Scientist: The target is small ubiquitin-related modifier 1-like, from Pentapetalae: MSASGERGNQEEEKPVANQGLYIELNVNDQWGNKVYFKMKRTGQLGTLLNAYCDRQSVDIKTIVFLFDGRLLRAHLTPDELDMKDGDAIDAMLQQIGGGFQFL

The starting nanobody, numbered sequentially, is: QVQLVESGGGSVQAGGSLRLSCAASGYTSSLDTMGWFRQAPGKEREGVAALYTANGTTYYADSVKGRFTVSLDNAKNTVYLQMNSLKPEDTALYYCAASSGYSIDILNLDLFDYWGQGTQVTVSA

The two are predicted to dock like this:
Amino acid sequence: MSASGERGNQEEEKPVANQGLYIELNVNDQWGNKVYFKMKRTGQLGTLLNAYCDRQSVDIKTIVFLFDGRLLRAHLTPDELDMKDGDAIDAMLQQIGGGFQFL
Amino acid sequence: QVQLVESGGGSVQAGGSLRLSCAASGYTSSLDTMGWFRQAPGKEREGVAALYTANGTTYYADSVKGRFTVSLDNAKNTVYLQMNSLKPEDTALYYCAASSGYSIDILNLDLFDYWGQGTQVTVSA
């Protein structure tokens, strides 16, 4: 019991049935850039989406977020969407009225 | 290896100020979240203040808002904690912490990968 739990390297002692309380997710933009996030599986994904937009200095209203091809709703949690470690959220610029996309 | 080295701790009377520094080495370009935690005698370690390194956005525990300021000097790979209007309740061992990803619950110690050894802050009445 002498190992410090505050250093974040105790995942080896997690209960097998629960897979752990935290999840690592990434957000991929249209250009292939990835930003990695860590959150509770029960946390609302809207917090992650806001953090992403703050990092990119963009208005969240200009970005469409997709998981498995479906629009990601901010109030859902990773557990509710059955997300796994390493899963990706796609961040896509909304199309401007002329149909342009950035890739 | 990432190393975090705290300095600037010490003893001060209530109402005084201290500035803590945390120099990061060995992995500074990929430390996305940095912050300060503290552990008072007989209490659990708690988050104090943290920031995201890419844009400098800061977060504070309610108990320190308005009194403490966290900041980053990217040129020196150093995060600071300016502590003003110190109270005896602020007496604790203060730890610098960092993560190589964006920790969504930014003051949640379980989401930080790297930790310093701590620097003692003692505030006398």
């Amino acid at each position: 019991m002498s190992a410090s739990g505050e250093r974040g390297n105790q995942e080896e002692e997690k209960p097998v049935a629960n897979q752990g309380l935290y999840i690592e997710l990434n957000v991929n933009d249209q250009w292939g850039n990835k930003v990695y996030f860590k959150m509770k599986r029960t946390g609302q994904l809207g917090t992650l989406l806001n953090a992403y937009c703050d990092r990119q200095s963009v208005d969240i209203k200009t970005i469409v977020f997709l998981f498995d091809g479906r629009l990601l709703r901010a109030h859902l949690t990773p557990d509710e969407l059955d997300m796994k470690d390493g899963d990706a959220i796609d961040a896509m610029l909304q199309q401007i009225g002329g149909g342009f996309q950035f890739l | 290896q990432v190393q975090l080295v705290e300095s600037g701790g010490g003893s001060v009377q209530a109402g005084g100020s201290l500035r803590l520094s945390c120099a990061a080495s060995g992995y500074t370009s990929s430390l996305d979240t940095m912050g300060w935690f503290r552990q008072a005698p007989g209490k659990e370690r708690e988050g104090v203040a943290a920031l995201y390194t890419a844009n400098g956005t800061t977060y504070y525990a309610d108990s320190v808002k308005g009194r403490f300021t966290v900041s980053l000097d990217n040129a020196k790979n150093t995060v600071y904690l300016q502590m003003n209007s110190l109270k005896p309740e602020d007496t604790a061992l203060y730890y610098c912490a960092a993560s190589s990803g964006y920790s969504i619950d930014i003051l949640n110690l379980d989401l930080f990968d790297y930790w310093g050894q701590g620097t003692q802050v003692t505030v006398s009445a």

Colleague: Every structure and binding outcome here comes from computation, not experiment.

Scientist: The binder's Leu111, in CDR3, rests against target Tyr22 and Lys38. Would you estimate that p.Leu111Glu strengthens, weakens or preserves binding?

Colleague: Weakens it greatly, by this estimate. No reliable binding position emerges. Despite the nearby lysine, glutamate probably cannot replace leucine's nonpolar contact.

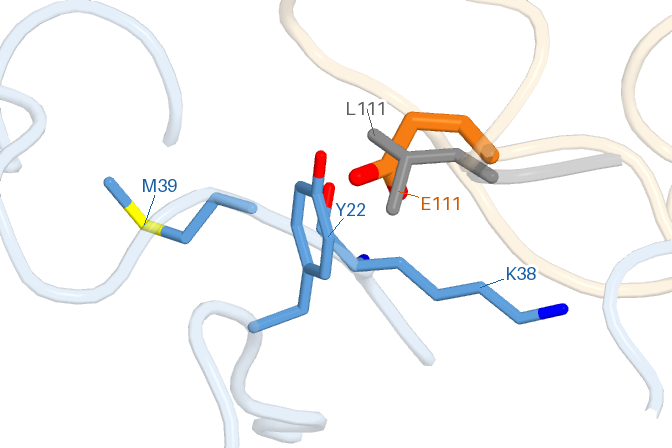
p.Leu111Glu overlaid on the earlier pose near Tyr22, Lys38 and Met39, with the old side chain gray, the new orange and target residues blue. These views use one predicted model apiece and draw its polar contacts as dashes; a bond that most other predictions lack is treated as absent in the text.

Scientist: Binder Gly101, also in CDR3, grazes target Tyr36 and Lys38. Does p.Gly101Asp hold on as well?

Colleague: No, it is predicted to hold far less well, with no convincing placement. Target Glu24 lies nearby and may repel the aspartate.

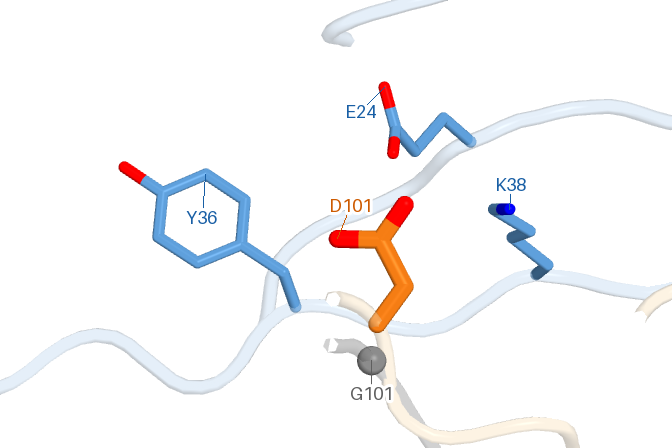
p.Gly101Asp with target Glu24, Tyr36 and Lys38.

Scientist: Is p.Gly101Pro, at that same lightly touching glycine, worth pursuing?

Colleague: No, predicted binding is far worse and the docking uncertain. Proline may bend the backbone just where the loop pairs with a target strand.

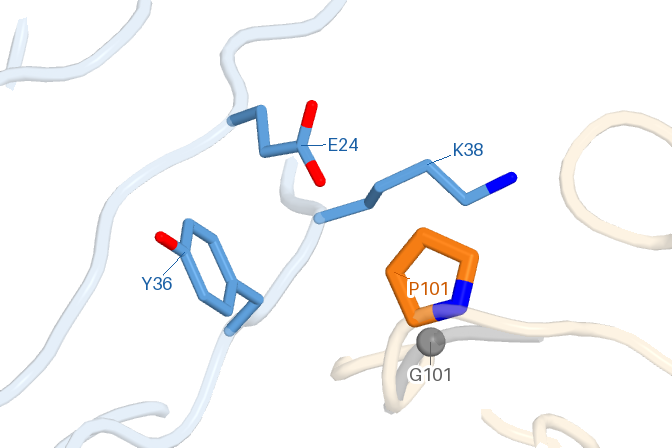
p.Gly101Pro with target Glu24, Tyr36 and Lys38.

Scientist: Binder Tyr102 makes that pairing through backbone hydrogen bonds with target Tyr36 and Lys38, and leans on Phe37 and Arg55. How does p.Tyr102Gln rank?

Colleague: Far below the working design, with no dependable pose predicted. Polar glutamine probably makes a poor neighbor for the Phe37 ring.

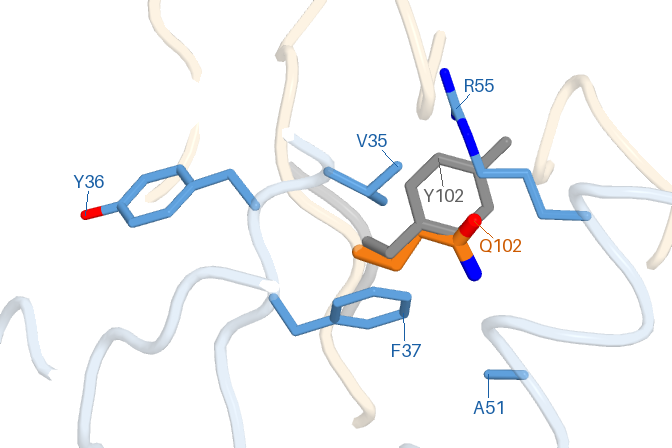
p.Tyr102Gln near target Phe37 and Arg55.

Scientist: What is your estimate for p.Tyr102Ile, replacing the same ring against target Phe37 and Arg55?

Colleague: It strengthens predicted binding and becomes the working design. Isoleucine retains those contacts and the backbone bonds, and adds target Val35. Its branched, nonpolar shape favors strands and seems to suit this spot between strand and helix.

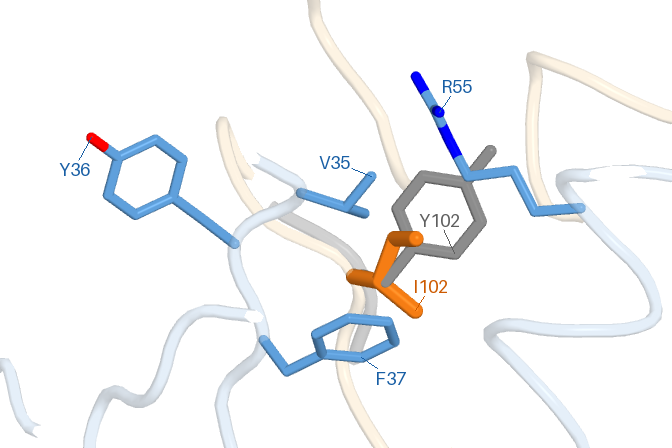
p.Tyr102Ile with target Val35, Tyr36, Phe37 and Arg55.

Scientist: Back to binder Leu111, against target Tyr22 and Lys38. Does the p.Leu111Phe mutant hold on as well?

Colleague: No, far less well in the prediction, which settles on no clear arrangement. The rigid ring may not fit leucine's space.

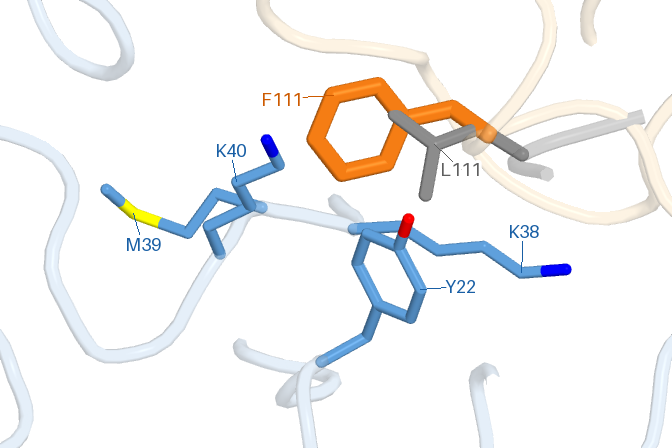
p.Leu111Phe with target Tyr22, Lys38, Met39 and Lys40.

Scientist: Is p.Leu111Tyr worth pursuing at that same contact?

Colleague: No, it is expected to bind far worse, again without a trustworthy pose. Both rings fare badly, suggesting that shape matters here as well as greasiness.

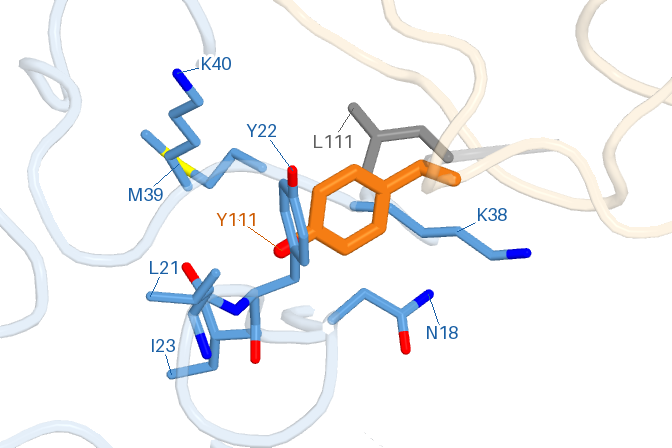
p.Leu111Tyr overlaid on the earlier pose near target Tyr22, Lys38 and Lys40.

Scientist: Binder Ile102 touches target Val35, Phe37 and Arg55. Where does p.Ile102Lys rank?

Colleague: Far below the working design, with no credible complex predicted. Lysine would bring charge to a nonpolar patch, beside an already positive arginine.

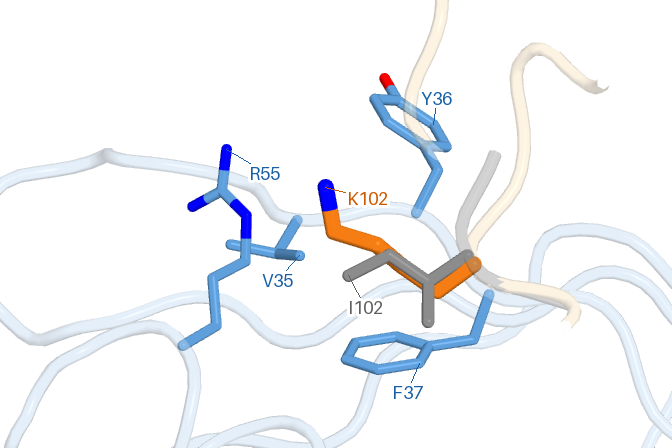
p.Ile102Lys overlaid on the earlier pose near target Val35, Phe37 and Arg55.

Scientist: In CDR2, binder Ala54 touches Arg55 on the target's helix. Does p.Ala54Leu strengthen, weaken or preserve binding?

Colleague: Weakens it sharply, by this estimate, leaving the placement unresolved. The contacts offer no clear explanation.

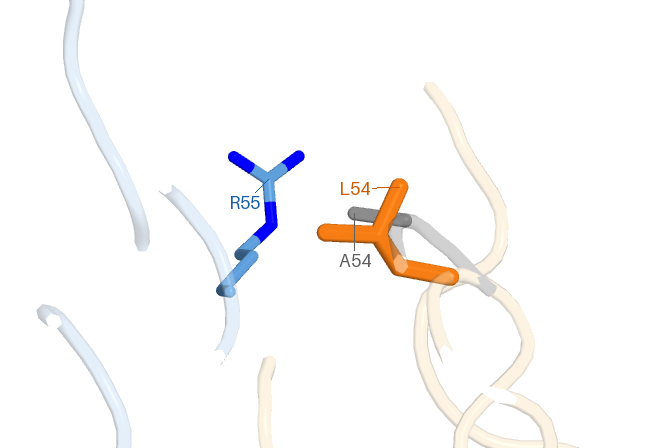
p.Ala54Leu with target Arg55.

Scientist: With p.Ala54Tyr at that same Arg55 contact, does the binder hold on as well?

Colleague: Yes, even better in the prediction, so this becomes the working design. Tyrosine also lies against Arg55, and a flat aromatic ring may suit the arginine's charged end better than leucine does. There are apparent costs: binder Asp113 nears the like-charged target Glu24, binder Asn55 loses a hydrogen bond to target Asp54's backbone, and binder Ile104 loses touch with Phe37.

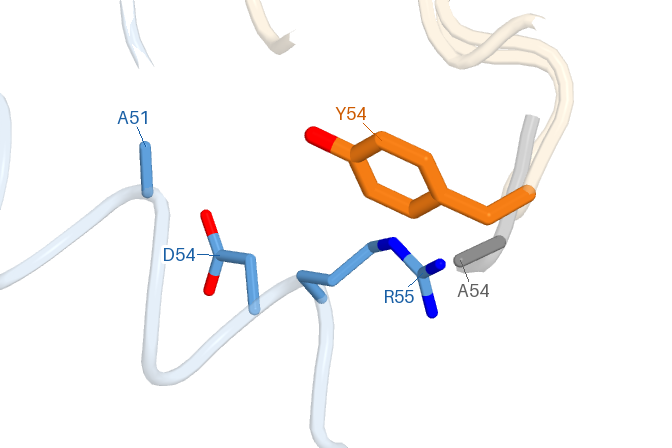
p.Ala54Tyr with target Ala51, Asp54 and Arg55.

Scientist: That CDR3 residue, Ile104, touches target Met39 and Thr47 and bonds backbone to backbone with Lys38. Is p.Ile104Trp worth pursuing?

Colleague: No, predicted binding is worse. Tryptophan additionally reaches target Phe37, Leu48 and Ala51, but the backbone bond goes and the binder shifts. New contacts form with target Lys38 and Tyr22, while binder Ile102 leaves Val35, and binder Asn108 and Asp110 stop packing against Tyr22. The bulk probably disturbs the strand pairing.

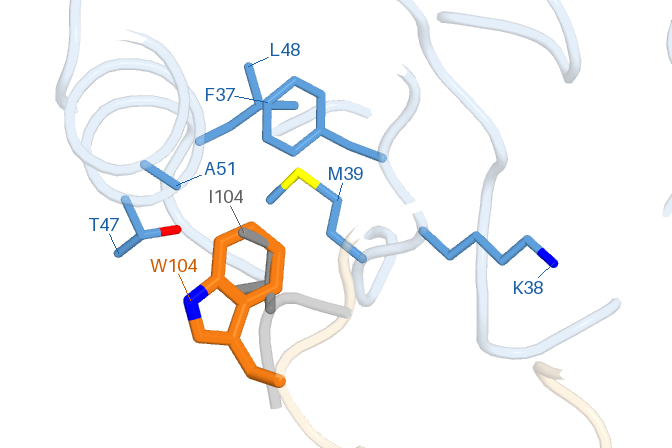
p.Ile104Trp near target Phe37, Met39, Thr47, Leu48 and Ala51.

Scientist: In CDR1, binder Asp32 lies against target Arg55 and forms a salt bridge with it. How does p.Asp32Thr rank?

Colleague: Far below the working design in predicted binding. Threonine only brushes Arg55, and binder Ile102 loses target Val35. Removing the charge pair plausibly loosens this side of the interface.

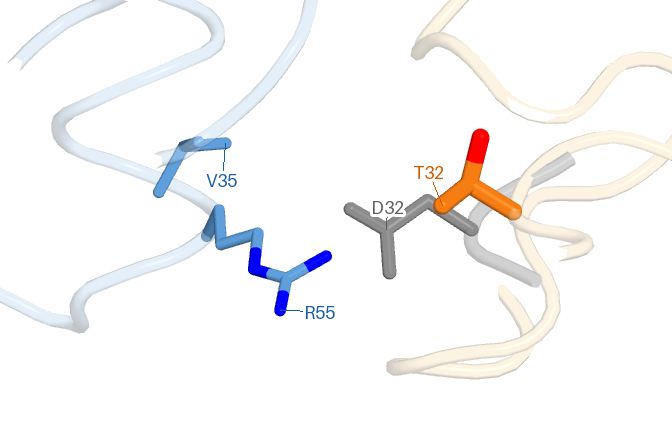
p.Asp32Thr with target Val35 and Arg55.

Scientist: What do you estimate for p.Ile102Thr, where the binder's isoleucine meets target Val35, Phe37 and Arg55?

Colleague: Much weaker predicted binding, with a shifted pose. The backbone bonds and Phe37 contact survive, but Val35 and Arg55 are lost. Threonine is branched too, but probably too small and polar.

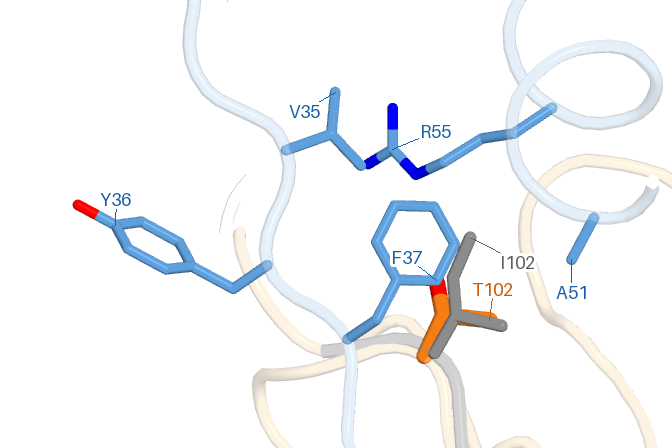
p.Ile102Thr near target Val35, Phe37 and Arg55.

Scientist: Binder Ser103, in CDR3, hardly reaches target Lys38. Does p.Ser103Leu hold on as well?

Colleague: Yes, it is predicted to hold better, and becomes the working design. Leucine packs against Lys38, probably along its nonpolar stem. Binder Leu111 gains a backbone hydrogen bond to that lysine and binder Asp113 no longer crowds Glu24, though binder Asp110 stops resting on Tyr22.

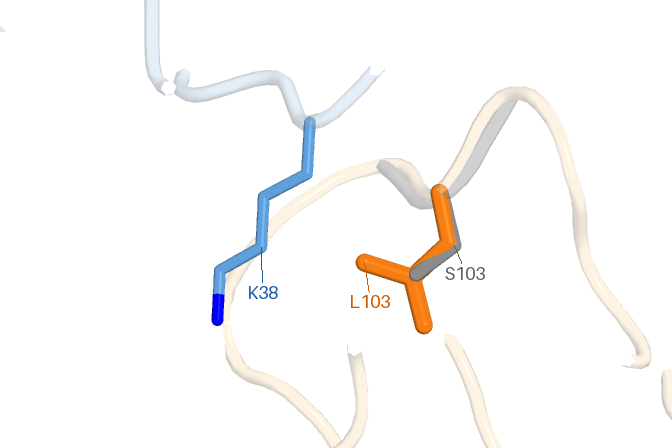
p.Ser103Leu with target Lys38.

Scientist: Is p.Ile102Phe worth pursuing, given the isoleucine's contacts with target Val35, Phe37 and Arg55?

Colleague: No, modelled binding is far worse. Phenylalanine keeps the backbone bonds, Phe37 and Arg55 but, like the original tyrosine, misses Val35. Binder Ser99 gains a hydrogen bond to Lys38, while binder Asp32 stops packing against Arg55. A ring seems to fit less snugly here.

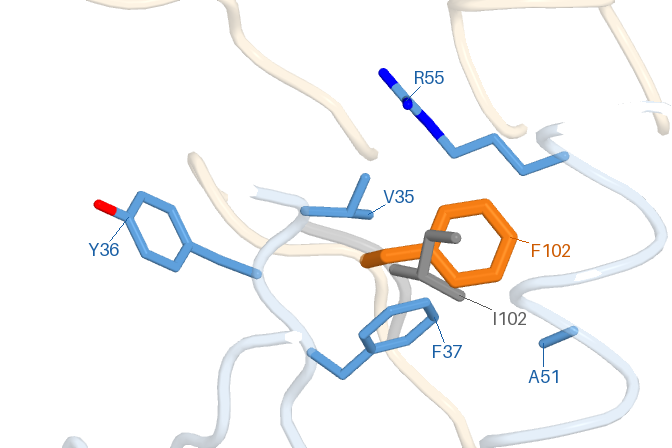
p.Ile102Phe near target Val35, Phe37 and Arg55.

Scientist: Binder Gly101 now just skims target Tyr36. Where does p.Gly101Phe rank?

Colleague: Above the working design in predicted binding, so it is kept. Phenylalanine spreads over target Glu24, Tyr36, Phe37 and Lys38, apparently covering surface that glycine leaves bare, without aspartate's charge or proline's constraint. Binder Ile104 regains Phe37, and binder Asp110 packs against and hydrogen-bonds with Tyr22. Binder Asp32 loses its packing and salt bridge with Arg55, so that pair looks dispensable in this setting.

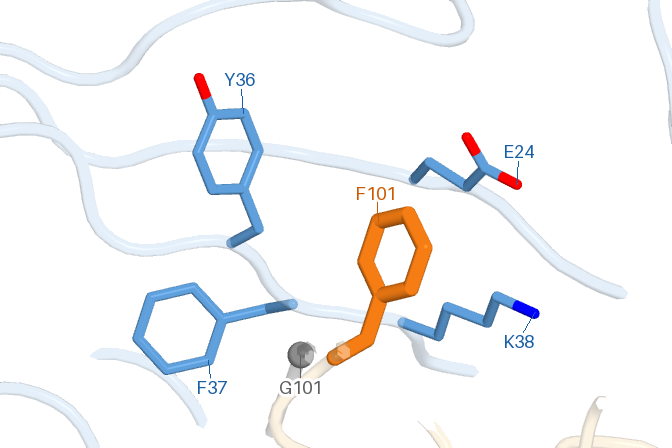
p.Gly101Phe with target Glu24, Tyr36, Phe37 and Lys38.

Scientist: Which design is best overall?

Colleague: The one carrying p.Ala54Tyr+p.Gly101Phe+p.Tyr102Ile+p.Ser103Leu, predicted to bind far better than the start, with a confidently modelled interface: QVQLVESGGGSVQAGGSLRLSCAASGYTSSLDTMGWFRQAPGKEREGVAALYTYNGTTYYADSVKGRFTVSLDNAKNTVYLQMNSLKPEDTALYYCAASSFILIDILNLDLFDYWGQGTQVTVSA

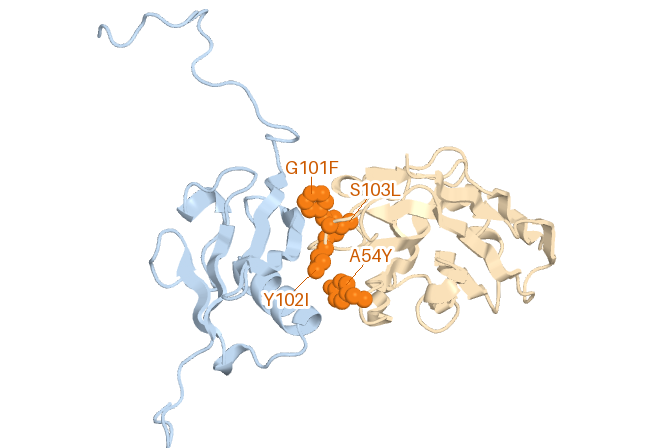
The final complex, with the target pale blue, the binder pale orange and the changed side chains as orange spheres.

Scientist: What does this target want from a binder?

Colleague: The predictions favor a CDR3 that pairs its backbone with target Tyr36 and Lys38 through binder positions 102 and 104. Isoleucine suits both, covering nonpolar surface between strand and helix around target Phe37. They also favor an aromatic ring at binder 101, leucines at 103 and 111 against target Lys38, and tyrosine at 54 against target Arg55. Binder Asp110 adds a hydrogen bond to Tyr22, and Asp113 a salt bridge to Lys38.

They disfavor aspartate or proline at binder 101, polar, charged or aromatic residues at 102, tryptophan at 104, glutamate or aromatic rings at 111, and leucine at 54. Threonine at 32 is also disfavored, at least while Asp32 pairs with target Arg55.